# Mutants of a nanobody designed against a DUF4174 domain-containing protein

The target was a DUF4174 domain-containing protein from Cyanophyceae.

Target sequence: MFNLGSYQWKNRLLLVFAPTESSPNYQQQMQLLQRQAAGLNDRDLLVIELFKEGESRIENQIIDESTAAQLRNRFNITSEEFSVILVGKDGTQKRRDKSPVTPDIIFKQIDAMPMRRQEMQQRRS

Starting nanobody, numbered sequentially along the chain: QVQLVESGGGMVQPGGSLRLSCAASGFTFSFFNMSWVRRAPGKGPEWVSVINDDGDSTSYADSVEGRFTISRDNAKNTLYLQMNSLKPEDTALYYCAKTFRLSRSMRLAYWGQGTQVTVSS

A model of the two together, with the target as the first chain:
Amino acid sequence: MFNLGSYQWKNRLLLVFAPTESSPNYQQQMQLLQRQAAGLNDRDLLVIELFKEGESRIENQIIDESTAAQLRNRFNITSEEFSVILVGKDGTQKRRDKSPVTPDIIFKQIDAMPMRRQEMQQRRS
Amino acid sequence: QVQLVESGGGMVQPGGSLRLSCAASGFTFSFFNMSWVRRAPGKGPEWVSVINDDGDSTSYADSVEGRFTISRDNAKNTLYLQMNSLKPEDTALYYCAKTFRLSRSMRLAYWGQGTQVTVSS
Repeated sequence: MFNLGSYQWKNRLLLVFAPTESSPNYQQQMQLLQRQAAGLNDRDLLVIELFKEGESRIENQIIDESTAAQLRNRFNITSEEFSVILVGKDGTQKRRDKSPVTPDIIFKQIDAMPMRRQEMQQRRS
Repeated sequence: QVQLVESGGGMVQPGGSLRLSCAASGFTFSFFNMSWVRRAPGKGPEWVSVINDDGDSTSYADSVEGRFTISRDNAKNTLYLQMNSLKPEDTALYYCAKTFRLSRSMRLAYWGQGTQVTVSS
């Protein structure tokens, strides 16, 4: 069974909730994110796509329907809602947006976090 | 619903050429990176090539670089793979895939039914 706890202290998570893969907001959000893949990698940020109907996934690996439903319930996602939720490495929600959000906004927020600042000092650029 | 339909496979002699097509529907094709993946008999999936959403950037597995060319026509929602100088080891089912990020996992995107390429004398 897929478990968000296995990513705690390893990755930040960006949960993209949508009713289906046909949602225009979902598709726009994914286009924005894939154009910034290097920035996602540098911040250990994984993208999780969560659908009410359709194949939910983490990156390109399928998440079963029961796990996707549990995550929708955990974050109080309604049937037709589009939402983007940032979860920090500590496993807690850091922000929630109900429309597509540019990765630059997400990156700015991550880069202001103390753990991220320490990571940037430890990595060579 | 997301659908990917591969075509253009067939039997060909070593040194021959084939052009594969992948017709996409059910999503905004121009928003996504696309990949070709192949599965040879008795093996797991192998990434072949990827092209970014607007077609400006491509990448290839070492085994096909210089012989295969990936391209896309966003107006027709179609992905292509031009395969030249085919070798017996290119024999496989070829799948196109909607892909997020090249470097993480190209083996688990949406898959079509595949199109068979067989290279033998």

All structures and effects described here were computed predictions and were not verified by experiment.

1. Incorporating R104N+L108I was predicted to reduce affinity. Both positions lay in the binder's CDR3, where R104 had no stable contact with the target and L108 rested against target loop residue N60. The mutant could not be placed reliably on the target, so its contacts were unknown and neither mutation could be singled out. The starting design remained the running best.

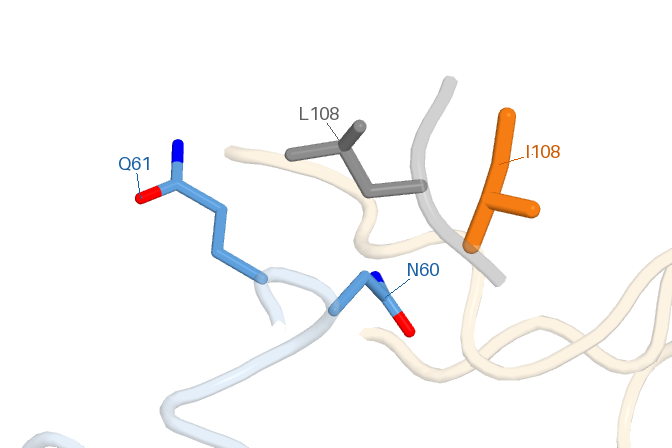
L108I near target N60 and Q61, overlaid on the earlier pose, with the old side chain in gray, the new one in orange and target residues in blue. The close-ups each come from a single predicted structure, whose polar contacts are dashed; some don't hold up in repeat predictions, and the text doesn't count them.

2. When L108T was applied to the binder, predicted binding went down. Leucine had lain against target N60, whereas the threonine mutant had no dependable binding mode and was not kept. Threonine and isoleucine both branch close to the backbone, so the site may have preferred the shape of leucine.

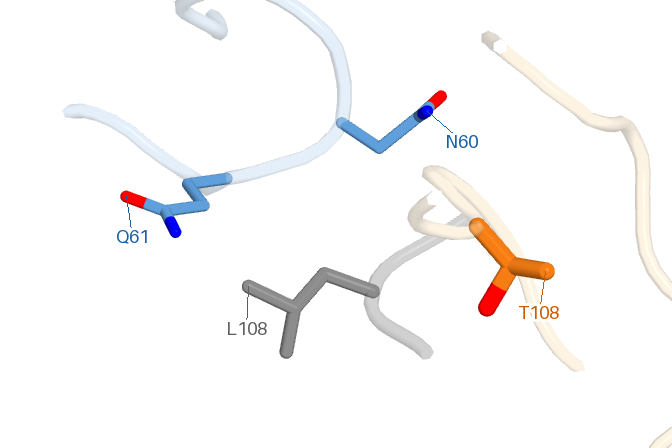
L108T beside target N60 and Q61, overlaid on the earlier pose.

3. The binder was altered by F31N+K98I, and its modelled grip on the target was thereby loosened. In CDR1, F31 had covered the target's helical glutamines Q27, Q28 and Q31 and made a backbone hydrogen bond to Q34. In CDR3, K98 had formed a salt bridge with target E21. No convincing complex emerged, and the loss of the ring, the charge or both may have been responsible. Neither mutation was retained.

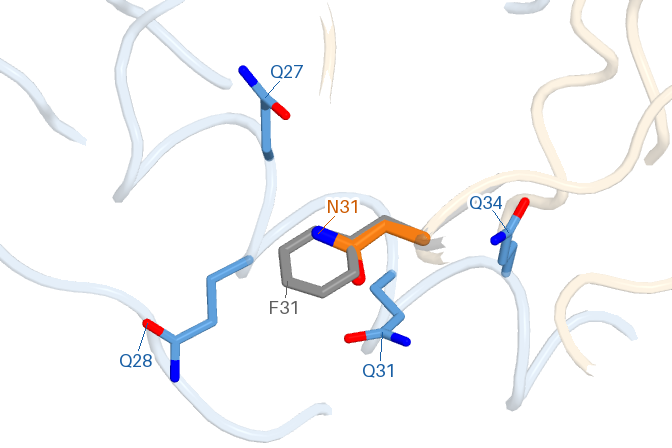
F31N with target Q27, Q28, Q31 and Q34, superimposed on the earlier pose.

4. When R101I was introduced, the computed verdict for binding was a large improvement. R101, in CDR3, had touched target A37 and L40, hydrogen-bonded to N41 and the L45 backbone, and paired with E59. I101 made only a backbone hydrogen bond to target Q34, but the binder shifted and its neighbouring L102 settled against target L33, Q34 and V47. Binder V2 lost contact with target E21, as did binder F32 with target M30, and binder F31 lost its bond to target Q34. Arginine is costly to remove from water, and replacing it may have allowed a better hydrophobic fit for the whole loop. R101I was carried forward.

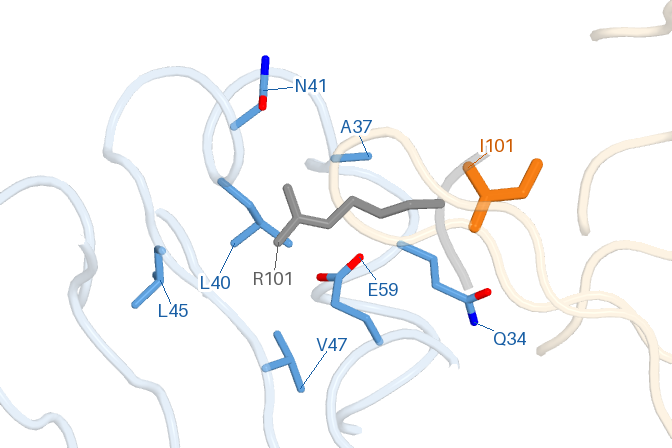
R101I with target Q34, A37, L40, N41, L45, V47 and E59.

5. With M106S in place, the target was predicted to be engaged far worse than by the running best. M106, in CDR3, had only grazed target N60, and serine made no lasting contact. The binder moved, giving up its contacts from F31, D53 and L102 to target Q28, Q31 and L33, respectively. New contacts, including a salt bridge from binder K98 to target E21, evidently did not compensate. Methionine, which may have supported the shape of the loop, was retained.

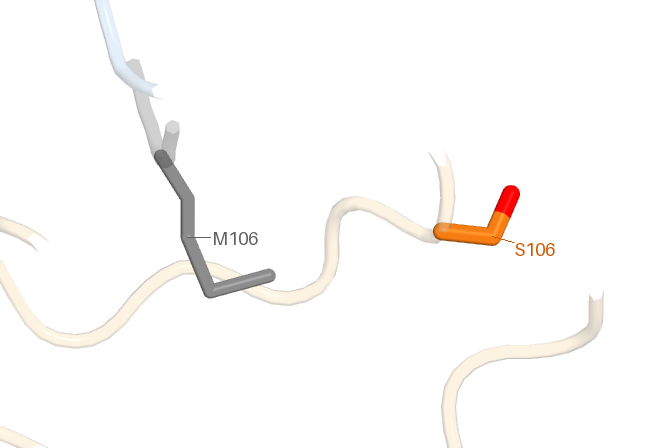
M106S, with the earlier binder overlaid on the new pose and no target residue close enough to be drawn.

6. Following F31K+S103L, the binder was expected to bind far more weakly. Binder F31 had lain across target Q27, Q28 and Q31, while S103 in CDR3 had brushed target A37, L40, N41 and E59. The mutant's position on the target was uncertain. A flexible, charged lysine may have replaced the flat ring poorly, or leucine may have crowded the space around serine. The pair was discarded.

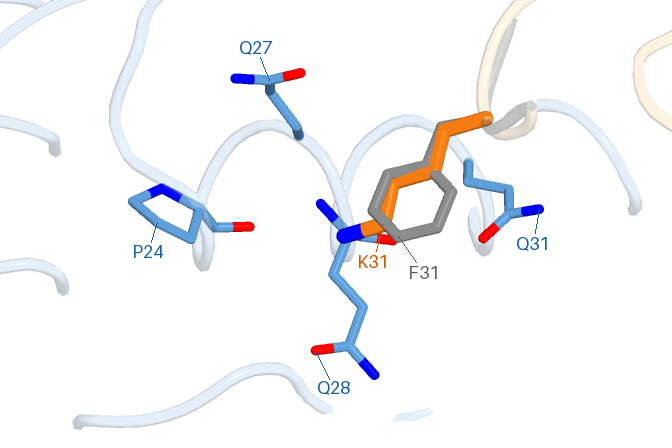
F31K with target P24, Q27, Q28 and Q31, overlaid on the earlier pose.

7. Incorporating T28V was predicted to boost affinity. T28, in CDR1, had hydrogen-bonded to target Q27 through both its backbone and its side chain. Valine kept the backbone bond and replaced the other with packing against Q27, and binder K98 gained a salt bridge to target E21. Because valine resembles threonine with a methyl in place of the hydroxyl, the result suggested that nonpolar contact served better here than a second hydrogen bond. T28V joined R101I in the running best.

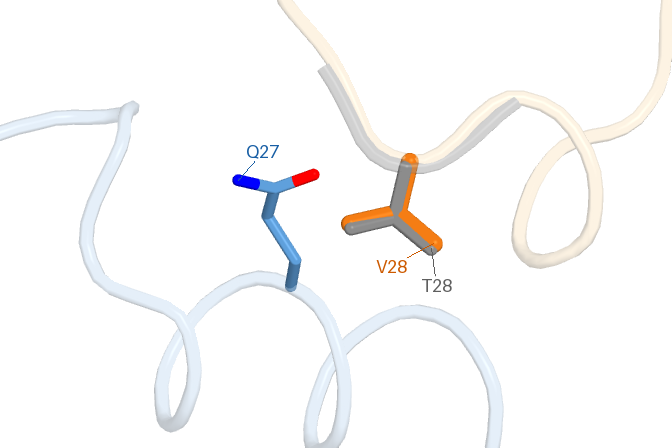
T28V beside target Q27.

8. When D53S+R107N was applied, computed binding went down sharply. D53, in CDR2, had a hydrogen bond to target Q31 and a salt bridge to R35. R107, in CDR3, had paired with target strand residue E49 and lain against target N60 and R57, despite the latter's like charge. Binder S53 and N107 merely skimmed target Q34 and N60, respectively, and the pose shifted, with binder I101 and L102 both losing contacts to target Q34. Removing two salt bridges probably explained the decline, although their shares could not be separated. Neither mutation was kept.

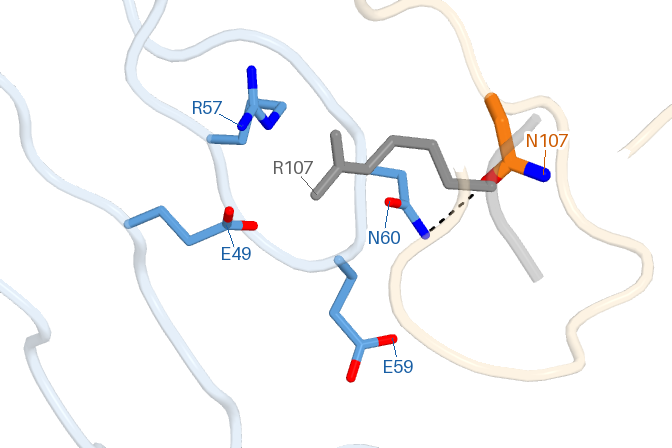
R107N with target E49, R57, E59 and N60.

9. The binder was altered by S105G+R107N, and its predicted grip was greatly loosened. S105, in CDR3, had been in marginal contact with target E59 and N60, and glycine made no consistent contact. Binder N107 lay against target N60 and hydrogen-bonded to the E59 backbone, but could not replace the salt bridge to E49. Binder K98 also lost its bridge to target E21. The missing arginine was a plausible cause, though this pair did not isolate it. The running best was unchanged.

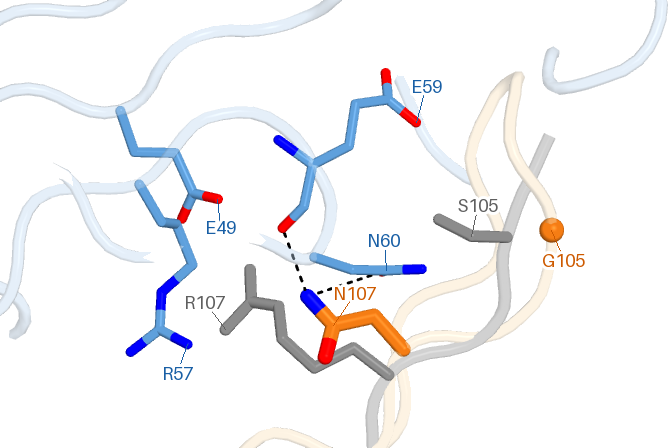
S105G+R107N with target E49, R57, E59 and N60.

10. When R107S was introduced, the modelled verdict for binding was severe impairment. In place of the complex in which binder R107 reached target E49, R57 and N60, no reliable arrangement was found. This single mutation agreed with both mutants containing R107N and suggested that a short, neutral side chain lacked the reach and charge needed here. Arginine was retained.

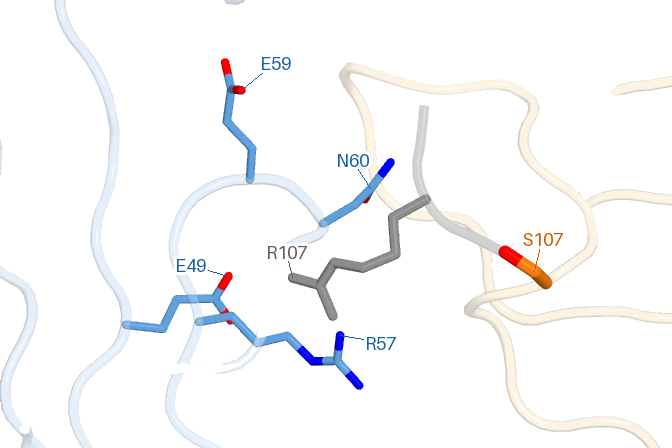
R107S with target E49, R57, E59 and N60, superimposed on the earlier pose.

11. With F32P+F100M in place, predicted engagement of the target was far worse than for the running best. F32, in CDR1, had pressed against target Q27, whereas proline only grazed Q34. In CDR3, M100 preserved the contact of F100 with target M30 and added Q34. Binder K98 lost its bridge to target E21, and binder R107 its packing against target N60. Proline may have distorted CDR1, but the loss of either aromatic ring could also have mattered. Both mutations were dropped.

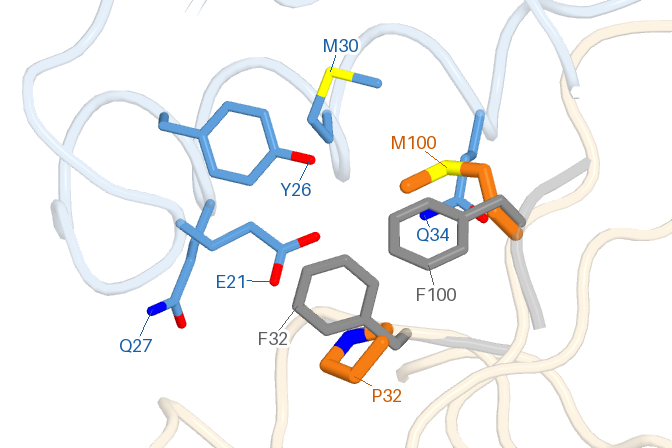
F32P+F100M with target E21, Y26, Q27, M30 and Q34.

12. Following F31T+F100M, the binder was predicted to bind much more weakly. Binder F31 had covered target Q27, Q28 and Q31, and binder F100 had met target M30, but the mutant gave no trustworthy complex and was set aside. Asparagine, lysine and threonine at binder position 31 had now all accompanied an uncertain placement. This pointed to a need for a ring, although each had come with a second mutation.

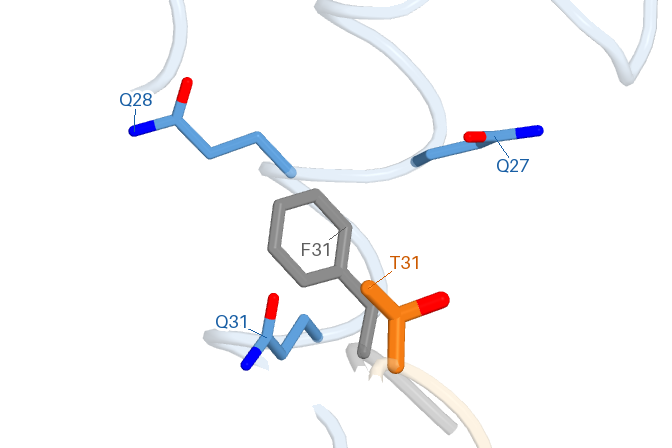
F31T with target Q27, Q28 and Q31.

13. Incorporating Y110L was predicted to reduce affinity greatly. Y110, at the end of CDR3, had both rested against target E21 and hydrogen-bonded to it. Leucine made no stable contact, and the bridge from binder K98 to the same glutamate disappeared. A new backbone hydrogen bond from binder S30 to target Q31 did not offset the losses. Tyrosine was kept, its long ring and hydroxyl probably suiting the acidic partner better than a purely aliphatic side chain.

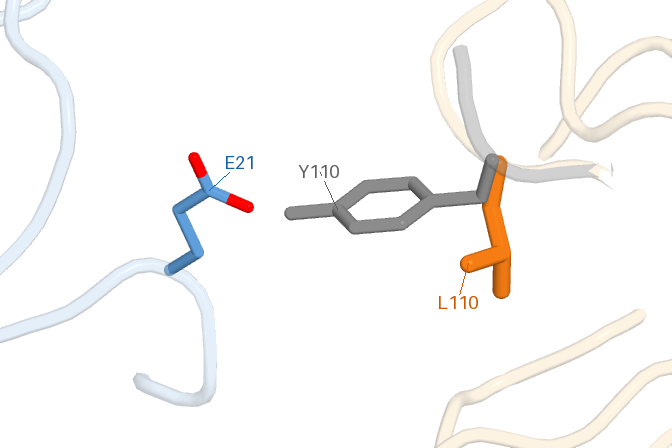
Y110L beside target E21.

14. When F27S was applied to the binder, expected binding went down steeply. F27, in CDR1, had scarcely touched target Q27, yet the mutant could not be positioned with confidence. Direct contacts did not explain the result. A phenylalanine here often packs into the nanobody itself, so its removal may have unsettled CDR1. The mutation was not adopted.

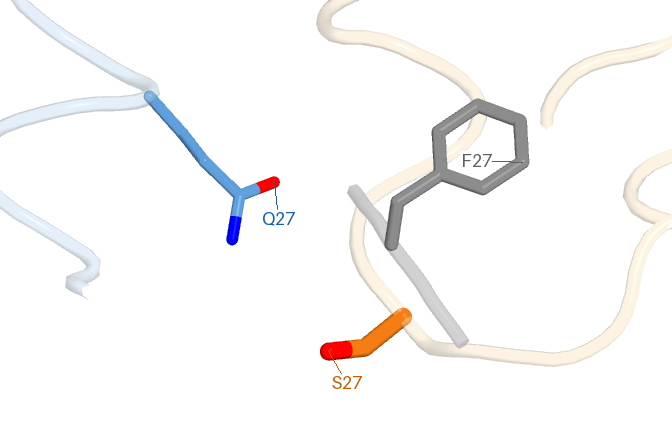
Binder F27S beside target Q27, overlaid on the earlier pose.

15. The binder was altered by F31Y+S105G, and its modelled grip was thereby tightened. Binder Y31 preserved the aromatic packing against target Q27, Q28 and Q31, while G105 lightly touched target N60. Nearby, binder S103 gained hydrogen bonds from its backbone to target N41 and E59, and from its side chain to the L45 backbone, although binder K98 lost its bridge to target E21. Glycine may have let CDR3 settle more closely, but neither mutation was tested alone, and S105G had also appeared in the much poorer mutant 9. Both mutations were carried forward.

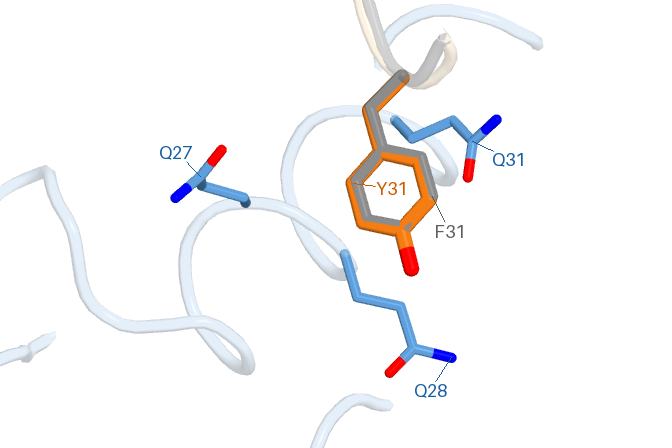
F31Y with target Q27, Q28 and Q31.

The best design overall carried T28V+F31Y+R101I+S105G. Its interface was modelled with confidence, and it was predicted to bind far better than the starting nanobody.

Final sequence: QVQLVESGGGMVQPGGSLRLSCAASGFVFSYFNMSWVRRAPGKGPEWVSVINDDGDSTSYADSVEGRFTISRDNAKNTLYLQMNSLKPEDTALYYCAKTFILSRGMRLAYWGQGTQVTVSS

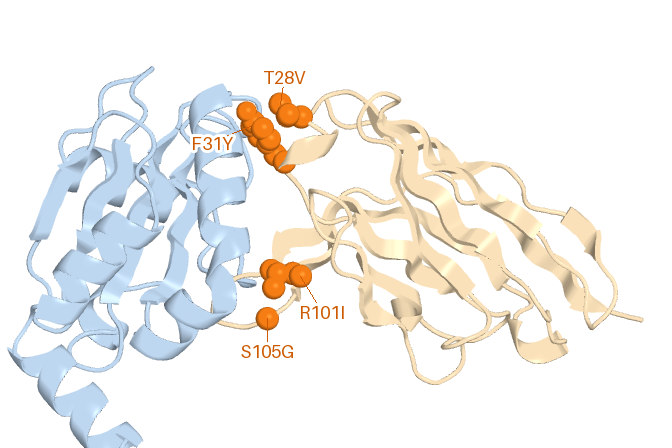
The whole final complex, with the target in pale blue, the binder in pale orange and the side chains that differ from the start as orange spheres.

Against the target's helical surface from Q27 to R35, the predictions favored valine at binder position 28, aromatic rings at 31, 32 and 100, and aspartate at 53 opposite target R35. Of these, only the valine was tested in isolation. In CDR3 they favored isoleucine over arginine at 101, in a final arrangement where binder L102 lay against target M30 and V47, the small polar S103 supplied hydrogen bonds, R104 met target L46 and E59, and glycine was accommodated at 105. The target's acidic E49 and E21 were best served by binder R107 and Y110, respectively, whereas the salt bridge from binder K98 did not consistently track the outcome.

The predictions disfavored short, neutral residues at binder position 107, threonine in place of L108, leucine in place of Y110 and, less certainly, nonaromatic residues at 31. They also favored keeping the large hydrophobic side chains of binder F27 and M106, which hardly touched the target but could not be exchanged for serine without a large loss in predicted binding.